# Eighteen antibody variants against a methyltransferase DNA-binding domain

An asparagine sat on a helix near the start of the target chain, its amide group able to both donate and accept hydrogen bonds. It belonged to a methylated-DNA-[protein]-cysteine S-methyltransferase, DNA-binding domain protein, and the binder facing it was an antibody Fv. Every structure and binding outcome here came from computational prediction, and none was measured in the lab.

Target sequence: MNKVLNEKLINQILSVVACIPVGKVATYGQIAQLIGRERNARLVGRVLSQAELYGKFPCHRVVNSAGRLAPAWEEQRHLLWAEGVTFKTNGCVDLKKHQWKPTDISKV

Starting design: VH: EVTLKESGPALVKPTQTLTLTCTFSGFEDNEPIGEMGWIRQPPGKALEWLANINGDNTKYYNPSLKNRLTISKDTSKNQVVLTMTNMDPVDTATYYCARTVLNFIPVWGQGTMVTVSS VL: DIQMTQSPSSLSASVGDRVTITCLASEDIGYVPAWYQQKPGKAPKLLIYAHNQLLSGVPSRFSGSGSGTDYTLTISSLQPEDFATYYCQQYYLLLLTFGGGTKVEIK

Structure prediction before any mutation:
């Protein structure tokens, strides 16, 4: 029961995270919205903390709604910087330049 | 509009290596290639997914075929390449290039026939 | 291993009939199906994504529904241009799987 629910959520979240392009970021809320769980951004964070159990995923490309990096993850800034991501003076990602805008399937 | 075109058609002998190239066009300036993949369909049979390559060059393969498949991207040529080793007559199929969006496939190439016979 | 069963494998129906095609997963692990239509000699076309979202330009007689392990494609009133083979598609951690297909023939 809990395993089935956890795997469903993990599949939904990590499949979206894997689609974030090099040099772009997504917010936890954005990912939650894309999987139809827009009020569950904290759930996204829990899944990402366990992502390596399921494979290599670009979790470093996920930031909060202000563009703030995960506080306990010292390498995240360097990974993003190596991809050409730019930061504001307050240390947040410049979301106007780097927030991922996924292709609208209905318009392709 | 993005369009996709597979190389071929191809006639391949058993044990040889197949190389298919997908050329894509119709991108906006500065538009990244995005996520691309390959699907095949033996004559009269169902679709079978082979491989995907994501925007950061992470590669995913059908587990039953992973030892035979290599996918790569050449962004300078607007190409995605599939290599499949040790071809066998059961691999005779139409091979489709595809552009994926969130793991769905809104854009398909026209397909190319690959025939494997001695 | 997660197995996916599409049924029926073929069907014959008359213009105007309601047609239902089923895609059944062996486990509920967050599959989010898409549905494709394929006509002979042509590449597949995406009809429905995220189990129930119609692609722009797809007639409203097509609908997707379901939850858990059971998903269906319904054609509410079959038209002559709808006879084709239909595939469901699901994914698990970026591994894509197609159903076996359903060939719809007009009687």
């Amino acid at each position: 029961m809990n395993k089935v629910l956890n795997e469903k959520l993990i599949n939904q979240i990590l499949s979206v995270v894997a689609c974030i392009p090099v040099g772009k970021v997504a917010t936890y809320g954005q990912i939650a919205q894309l999987i139809g769980r827009e009020r569950n951004a904290r759930l996204v964070g829990r899944v990402l903390s366990q992502a390596e159990l399921y494979g290599k995923f670009p979790c470093h490309r996920v930031v909060n709604s202000a563009g703030r990096l995960a506080p306990a993850w010292e390498e995240q800034r360097h990974l993003l910087w190596a991809e050409g991501v730019t930061f504001k003076t307050n240390g947040c990602v410049d979301l106007k330049k780097h927030q991922w805008k996924p292709t609208d399937i209905s318009k392709v | 509009e993005v369009t996709l075109k597979e190389s071929g058609p191809a006639l391949v002998k058993p044990t040889q290596t197949l190389t298919l190239t997908c050329t894509f066009s119709g991108f906006e300036d500065n538009e990244p290639i995005g996520e691309m993949g390959w699907i095949r369909q033996p004559p009269g049979k169902a679709l079978e997914w082979l491989a995907n390559i994501n925007g950061d060059n992470t590669k995913y393969y059908n587990p039953s075929l992973k030892n035979r498949l290599t996918i790569s991207k050449d962004t300078s040529k607007n190409q995605v390449v599939l290599t499949m080793t040790n071809m066998d007559p059961v691999d005779t199929a139409t091979y489709y290039c595809a552009r994926t969006v969130l793991n769905f496939i809104p854009v398909w190439g026209q397909g190319t026939m690959v025939t494997v016979s001695s | 291993d997660i197995q996916m069963t599409q049924s029926p494998s073929s069907l014959s129906a008359s213009v105007g009939d309601r047609v239902t095609i089923t895609c059944l997963a062996s486990e509920d692990i967050g599959y989010v199906p898409a549905w494709y239509q394929q006509k002979p000699g042509k590449a597949p076309k995406l009809l429905i994504y995220a189990h129930n979202q119609l692609l722009s330009g797809v007639p409203s007689r097509f609908s997707g529904s379901g939850s858990g392990t059971d998903y269906t494609l319904t054609i509410s009133s079959l038209q002559p241009e709808d006879f084709a083979t239909y595939y469901c598609q699901q994914y698990y951690l970026l591994l894509l799987t197609f159903g076996g297909g359903t060939k719809v023939e007009i009687k």

Numbering runs sequentially along each chain rather than by an antibody scheme. In the starting model, light-chain loops surrounded that asparagine, target N11. The heavy chain reached target A18, C19 and R61, and both chains met at target I105, near the C-terminus. Each round changed the template, meaning the best design so far, and was compared with it.

## Round 1: heavy-chain N54D + light-chain L94N

Heavy-chain N54 hydrogen-bonded to the backbone of target A18, while light-chain L94 rested against target S15 and A18. The variant came out far behind in the prediction, with no reliable placement on the target. Aspartate cannot donate a hydrogen bond as asparagine can, and the light-chain change removed nonpolar surface, so either could have been responsible.

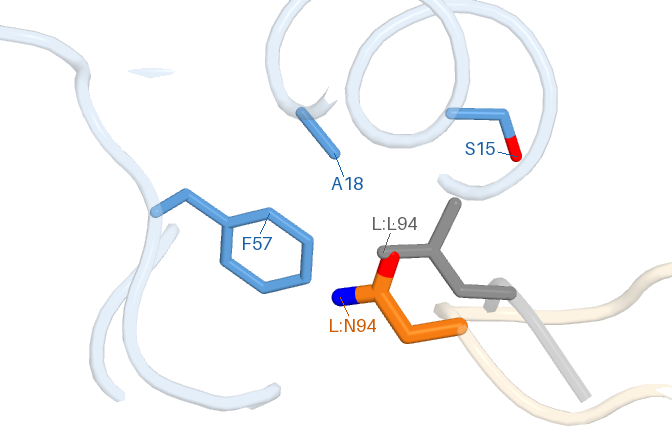
Light-chain L94N, with the old side chain in gray, the new one in orange, and target S15, A18 and F57 in blue. Throughout, dashed lines are the polar contacts of just the one model drawn; a bond that most other predictions lack is treated as absent in the text.

## Round 2: heavy-chain V101K + light-chain G30E

Heavy-chain V101 lay against target T103 and I105, and the backbone of light-chain G30 bonded to target N11. This pair was predicted to bind much more weakly, and its position was uncertain. Lysine may have brought charge into a nonpolar contact, or glutamate may have strained a loop that relied on glycine's flexibility.

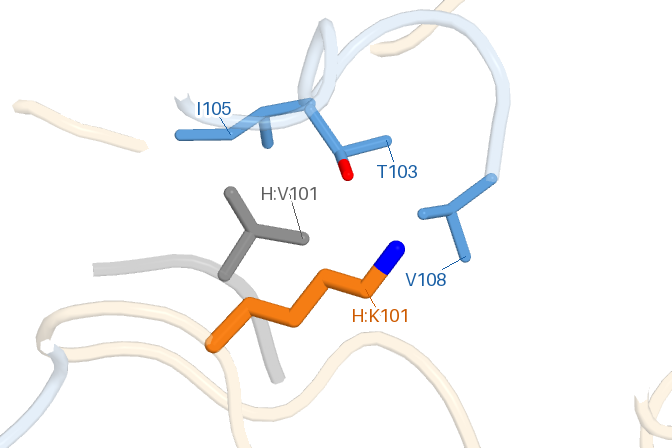
Heavy-chain V101K beside target T103, I105 and V108.

## Round 3: light-chain Y49R + S56K

Light-chain Y49, a framework residue, leaned on target I105, while light-chain S56 only grazed target S106. The changes were expected to reduce affinity. No dependable complex emerged, but arginine was plausibly a poorer partner for isoleucine than an aromatic ring had been.

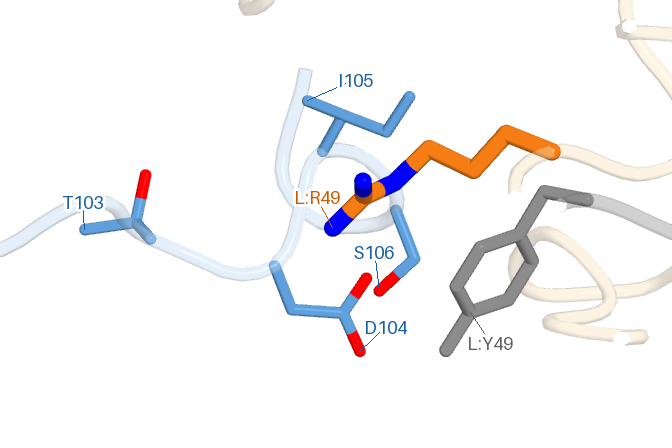
Light-chain Y49R near target T103, D104, I105 and S106.

## Round 4: heavy-chain D56S + light-chain Y92D

Heavy-chain D56 touched target V22 and formed a salt bridge with target R61, and light-chain Y92 covered target N11. Predicted binding weakened sharply, leaving no trustworthy arrangement to inspect. Serine could not supply the charge pairing, nor aspartate the broad ring, and either loss might have mattered.

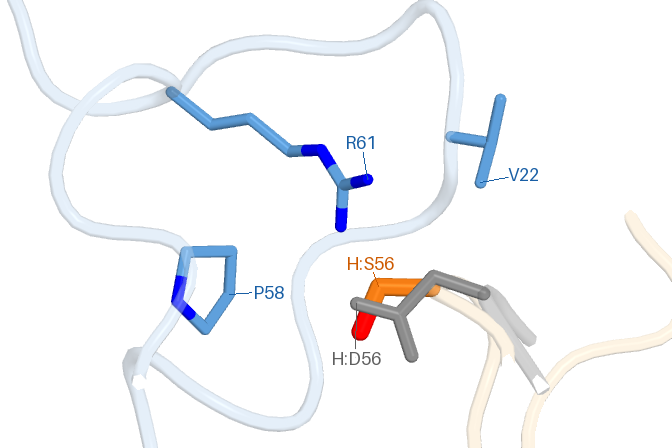
Heavy-chain D56S with target V22, P58 and R61.

## Round 5: heavy-chain V101I + light-chain D28A

Heavy-chain V101 contacted target T103 and I105, whereas light-chain D28 merely brushed target V4 and K8. The prediction put this variant far behind and could not place it with confidence. Removing a negative charge near target K8 may have hurt, but the old contacts did not explain so large a drop.

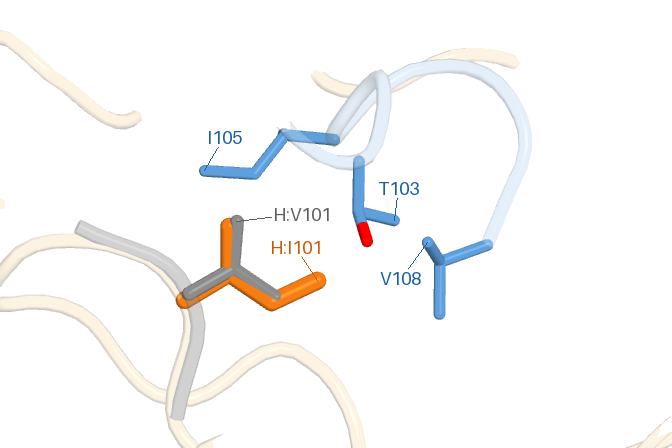
Heavy-chain V101I, overlaid on the template's pose, with target T103, I105 and V108.

## Round 6: light-chain Y92D + L93Y

Light-chain Y92 lay against target N11. Light-chain L93 bonded to that asparagine through its backbone and nestled against target L14 and Y54. Together, the changes were expected to reduce affinity greatly, and the binding geometry was unresolved. Light-chain Y92D had now appeared in two poor variants, although a bulky tyrosine could also have crowded the leucine's space.

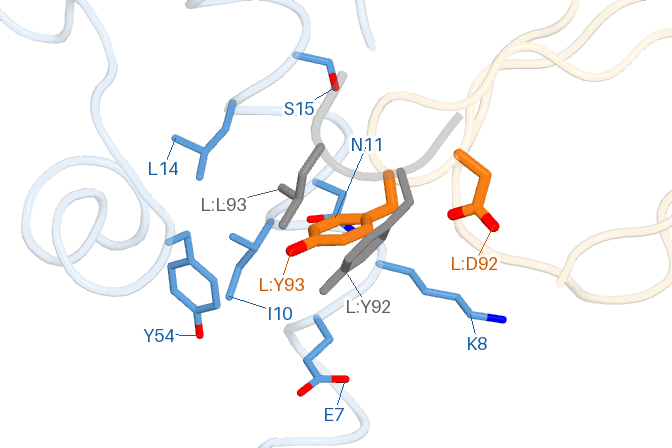
Light-chain Y92D + L93Y among target E7, N11, L14 and Y54.

## Round 7: heavy-chain E35M + light-chain L94H

Heavy-chain E35 skimmed target A18 and C19, and light-chain L94 sat against target S15 and A18. The variant came out about level in the prediction, so the template stayed.

Methionine only brushed target A18, and histidine found no lasting contact. Elsewhere, heavy-chain N103 bonded to the backbone of target S15, light-chain D28 met target K8, and a backbone bond to target N11 shifted from light-chain G30 to I29. These adjustments may have offset the missing leucine.

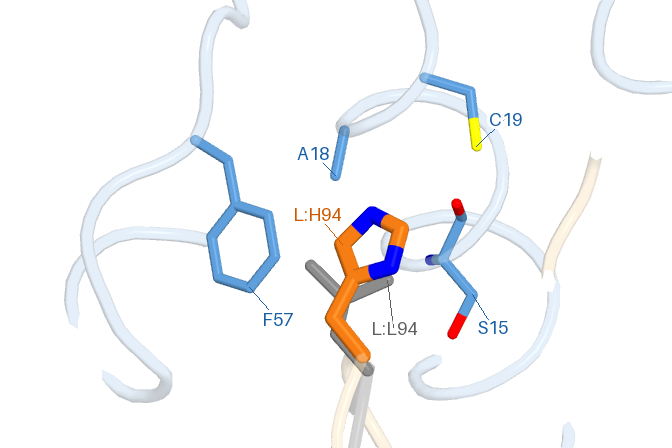
Light-chain L94H facing target S15, A18, C19 and F57.

## Round 8: light-chain G30Q + L93Y

Light-chain G30 and L93 both offered backbone hydrogen bonds to target N11, with the leucine also touching target L14 and Y54. Much weaker binding was predicted, without a convincing docked structure. This second setback involving light-chain L93Y suggested a poor fit for the ring, though neither round tested it alone.

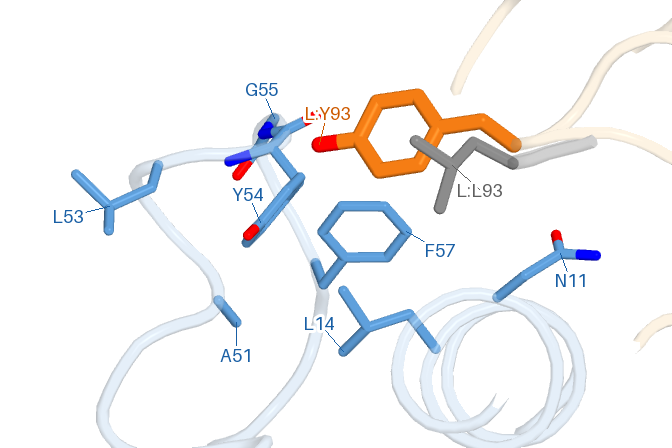
Light-chain L93Y, overlaid on the template's pose, near target N11, L14, Y54 and F57.

## Round 9: heavy-chain E31D + G34E

Neither heavy-chain E31 nor G34, both in CDR-H1, had any consistent contact with the target. The pair came out ahead in the prediction and replaced the starting design as the template.

Heavy-chain D31 now hydrogen-bonded to target T103, and heavy-chain E34 reached target P21. The shorter acid probably positioned its carboxylate better, while glutamate offered the proline a surface that glycine lacked. As in round 7, heavy-chain N103 gained a bond to the backbone of target S15, and light-chain I29 took over from G30 at target N11.

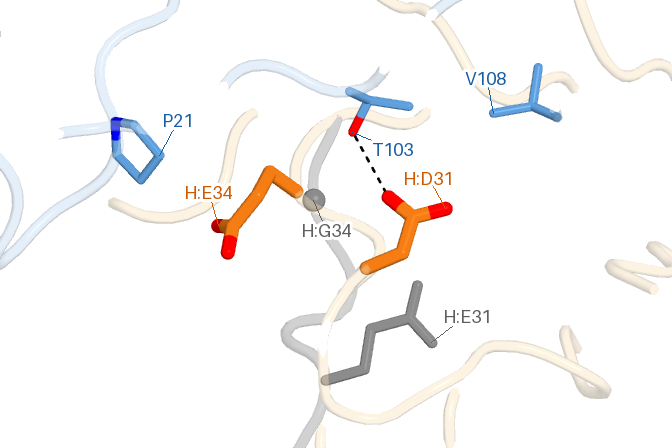
Heavy-chain E31D + G34E with target P21, T103 and V108, the old binder overlaid on the new pose.

## Round 10: heavy-chain V107L + light-chain L93Q

Heavy-chain V107 touched target V108, while light-chain L93 retained its contacts with target N11, L14 and Y54. This variant was predicted to bind far more weakly and had no well-defined placement. Glutamine may have been too polar for the leucine's surroundings, or the larger heavy-chain residue may have disturbed CDR-H3.

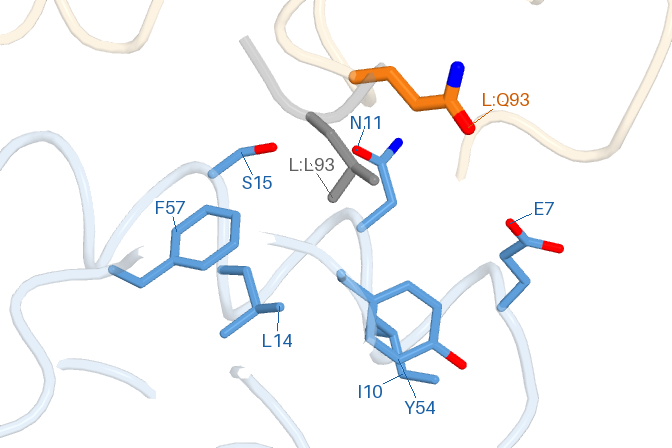
Light-chain L93Q, overlaid on the template's pose, beside target N11, L14, Y54 and F57.

## Round 11: light-chain I29F

Light-chain I29 engaged target N11 through its backbone. This single change was expected to enhance affinity and was carried forward. Phenylalanine preserved the hydrogen bond and also lay against target E7. Its longer, flatter side chain apparently reached helix surface that isoleucine had left uncovered, since even glutamate has carbon atoms for a ring to rest on.

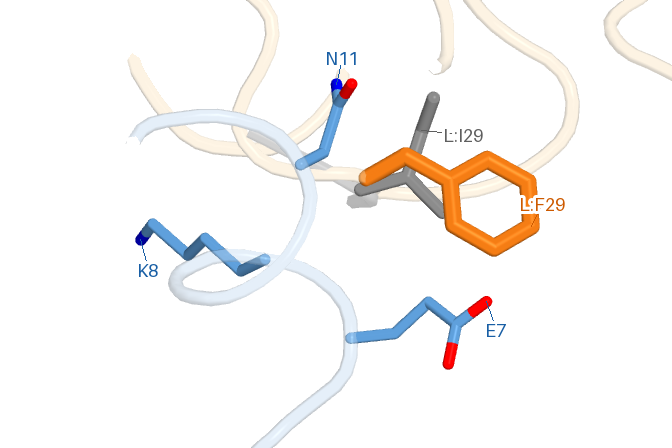
Light-chain I29F alongside target E7, K8 and N11.

## Round 12: heavy-chain V101I + N103L

Heavy-chain V101 rested on target T103 and I105, and heavy-chain N103 bonded to the backbone of target S15. Tighter binding was predicted, and both changes entered the template.

Isoleucine extended its reach to target V108. The new leucine gave up the hydrogen bond and only grazed target S15, which light-chain L94 now pressed against. Better nonpolar packing was a plausible cause. However, heavy-chain V101I had also been part of the poor round 5 variant, so the accompanying change or the template evidently mattered.

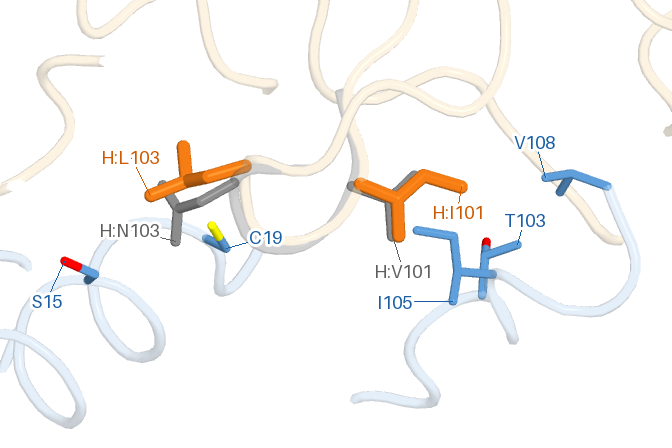
Heavy-chain V101I + N103L with target S15, C19, T103, I105 and V108.

## Round 13: heavy-chain L102S + light-chain Y91T

Heavy-chain L102 was tucked against target C19 and W100. Light-chain Y91 covered target N11 and S15 and made a backbone bond to the former. The variant fell far behind in the prediction.

Threonine kept only the backbone bond, while serine lost target W100 and scarcely reached C19. Heavy-chain D31 and N54 also lost their hydrogen bonds to the target. Removing a hydrophobic anchor may have loosened the wider interface, although the two changes were not separated.

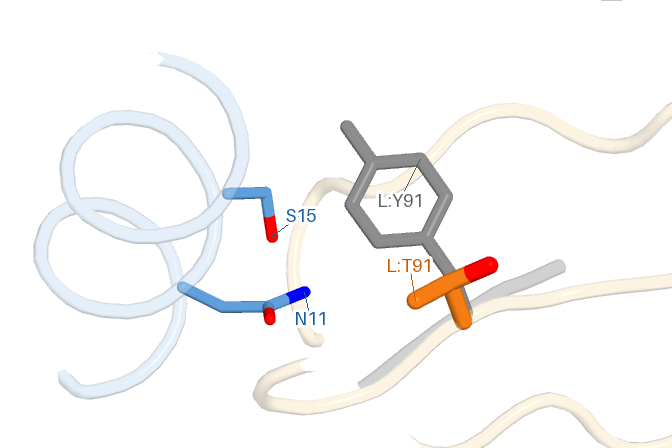
Light-chain Y91T next to target N11 and S15.

## Round 14: light-chain Q53Y + L93G

Light-chain Q53 had no regular partner on the target, whereas light-chain L93 touched target Y54 and bonded to N11. A large reduction in affinity was expected, and the complex could not be modelled reliably. Glycine probably sacrificed packing and loosened the hydrogen-bonding backbone, though the tyrosine could have contributed.

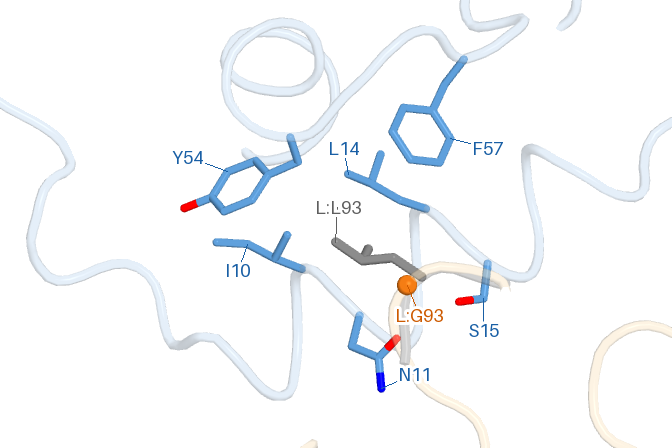
Light-chain L93G, overlaid on the template's pose, with target N11, L14, Y54 and F57.

## Round 15: heavy-chain D31N + light-chain L93V

Heavy-chain D31 hydrogen-bonded to target T103, and light-chain L93 spanned target N11 and Y54. The pair was predicted to bind much more weakly.

The new asparagine made no persistent contact. Valine kept the backbone bond but sat against target N11 and F57 instead of Y54. Both changes looked conservative, yet the acid's charge, the leucine's reach, or both seemed to count.

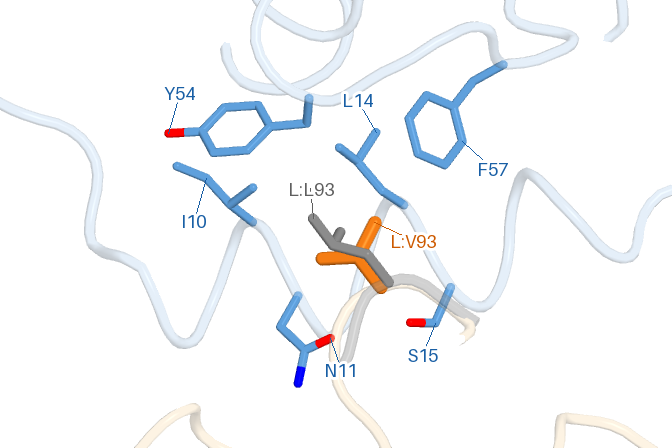
Light-chain L93V among target N11, L14, Y54 and F57.

## Round 16: heavy-chain P106V + light-chain Y91S

Heavy-chain P106 lay against target I105 and V108, while light-chain Y91 still covered target N11 and S15. The prediction placed this variant ahead, making it the template.

Valine kept the proline's partners, and serine retained just the backbone bond to target N11. Light-chain F29 now reached target K8, and light-chain Y31 gained packing and a backbone bond with target Q12. Heavy-chain D56 and I101 lost touch with target V22 and V108, respectively.

The small serine may have let CDR-L1 settle closer to the helix, or replacing proline may have relaxed CDR-H3. The tyrosine ring appeared dispensable here, pointing to heavy-chain L102S as the likelier problem in round 13.

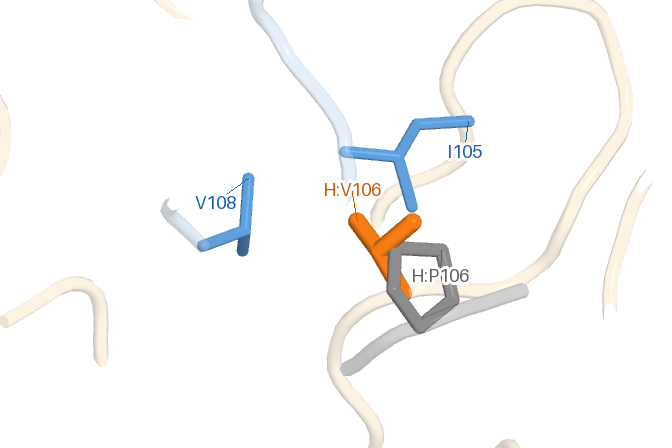
Heavy-chain P106V beside target I105 and V108.

## Round 17: heavy-chain D56Y + light-chain L94I

Heavy-chain D56 formed the salt bridge with target R61, and light-chain L94 contacted target S15 and A18. These changes were expected to reduce affinity substantially.

Tyrosine touched target V22 instead, while isoleucine made only glancing contacts. New heavy-chain hydrogen bonds formed to the target backbone at A18, C19 and I20, but the light chain lost interactions with target K8, Q12 and I105. Given round 4, and the tolerance of light-chain L94H in round 7, the missing salt bridge was the stronger suspect.

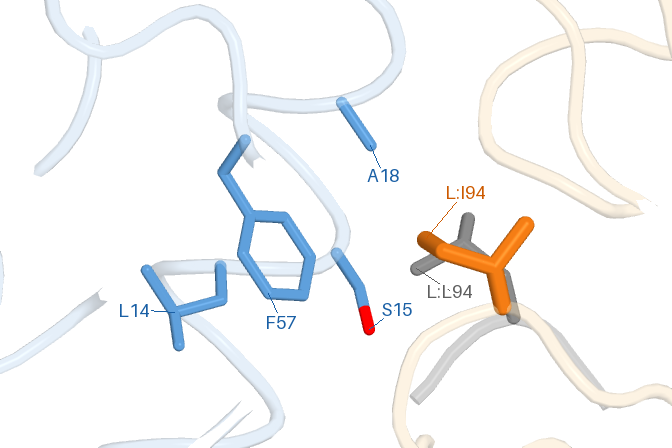
Light-chain L94I near target L14, S15, A18 and F57.

## Round 18: light-chain F29I

Light-chain F29 lay across target E7 and K8, with its backbone bonded to target N11. Restoring isoleucine came out far behind in the prediction, so phenylalanine stayed.

The backbone bond survived, but the packing disappeared. Light-chain Y31 also lost its contacts with target Q12 and S15, although light-chain G30 picked up a bond to the former. The ring therefore seemed both to cover the helix and to position its own loop.

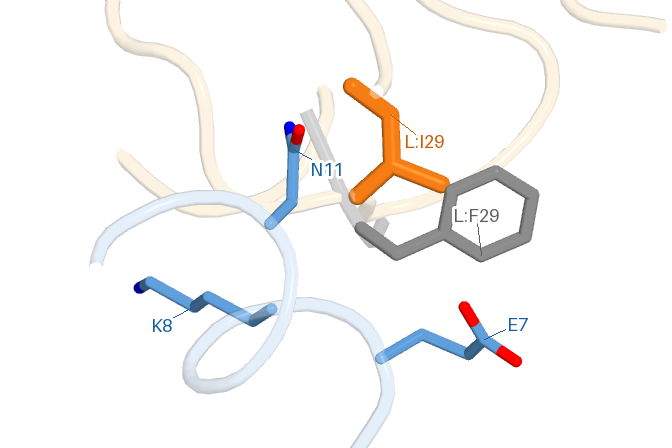
Light-chain F29I with target E7, K8 and N11.

## The resulting design

The round 16 design was the best overall, predicted to bind far more tightly than the start, with a confidently modelled interface. It carried heavy-chain E31D + G34E + V101I + N103L + P106V and light-chain I29F + Y91S.

Final sequence: VH: EVTLKESGPALVKPTQTLTLTCTFSGFEDNDPIEEMGWIRQPPGKALEWLANINGDNTKYYNPSLKNRLTISKDTSKNQVVLTMTNMDPVDTATYYCARTILLFIVVWGQGTMVTVSS VL: DIQMTQSPSSLSASVGDRVTITCLASEDFGYVPAWYQQKPGKAPKLLIYAHNQLLSGVPSRFSGSGSGTDYTLTISSLQPEDFATYYCQQSYLLLLTFGGGTKVEIK

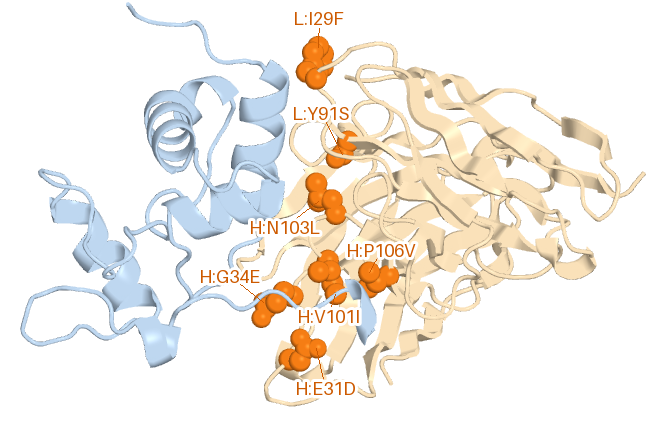
The final complex, with the target in pale blue, the binder in pale orange, and side chains that differ from the start as orange spheres.

## What this target wanted from a binder

Around target N11, the predictions favored backbone hydrogen bonds from light-chain positions 29, 91 and 93. Phenylalanine at light-chain 29 had the clearest support, having been tested alone in both directions. Serine sufficed at light-chain 91, while leucine at light-chain 93 suited target L14 and Y54.

On the target's nonpolar surfaces, they favored hydrophobic partners. Heavy-chain I101, F104 and V106 joined light-chain Y49 and L55 around target I105, and heavy-chain L102 covered target C19 and W100. Polar contacts completed the site, with aspartates at heavy-chain 31 and 56 for target T103 and R61, heavy-chain N54 for the backbone of target A18, and light-chain D28 for target K8.

The predictions disfavored variants that put positive charge beside target I105, removed those aspartates, shrank heavy-chain L102 to serine, swapped light-chain Y92 for aspartate, or replaced light-chain L93. Because those changes all came in pairs, the firmest warnings were the repeated ones, above all against disturbing the leucine at light-chain 93.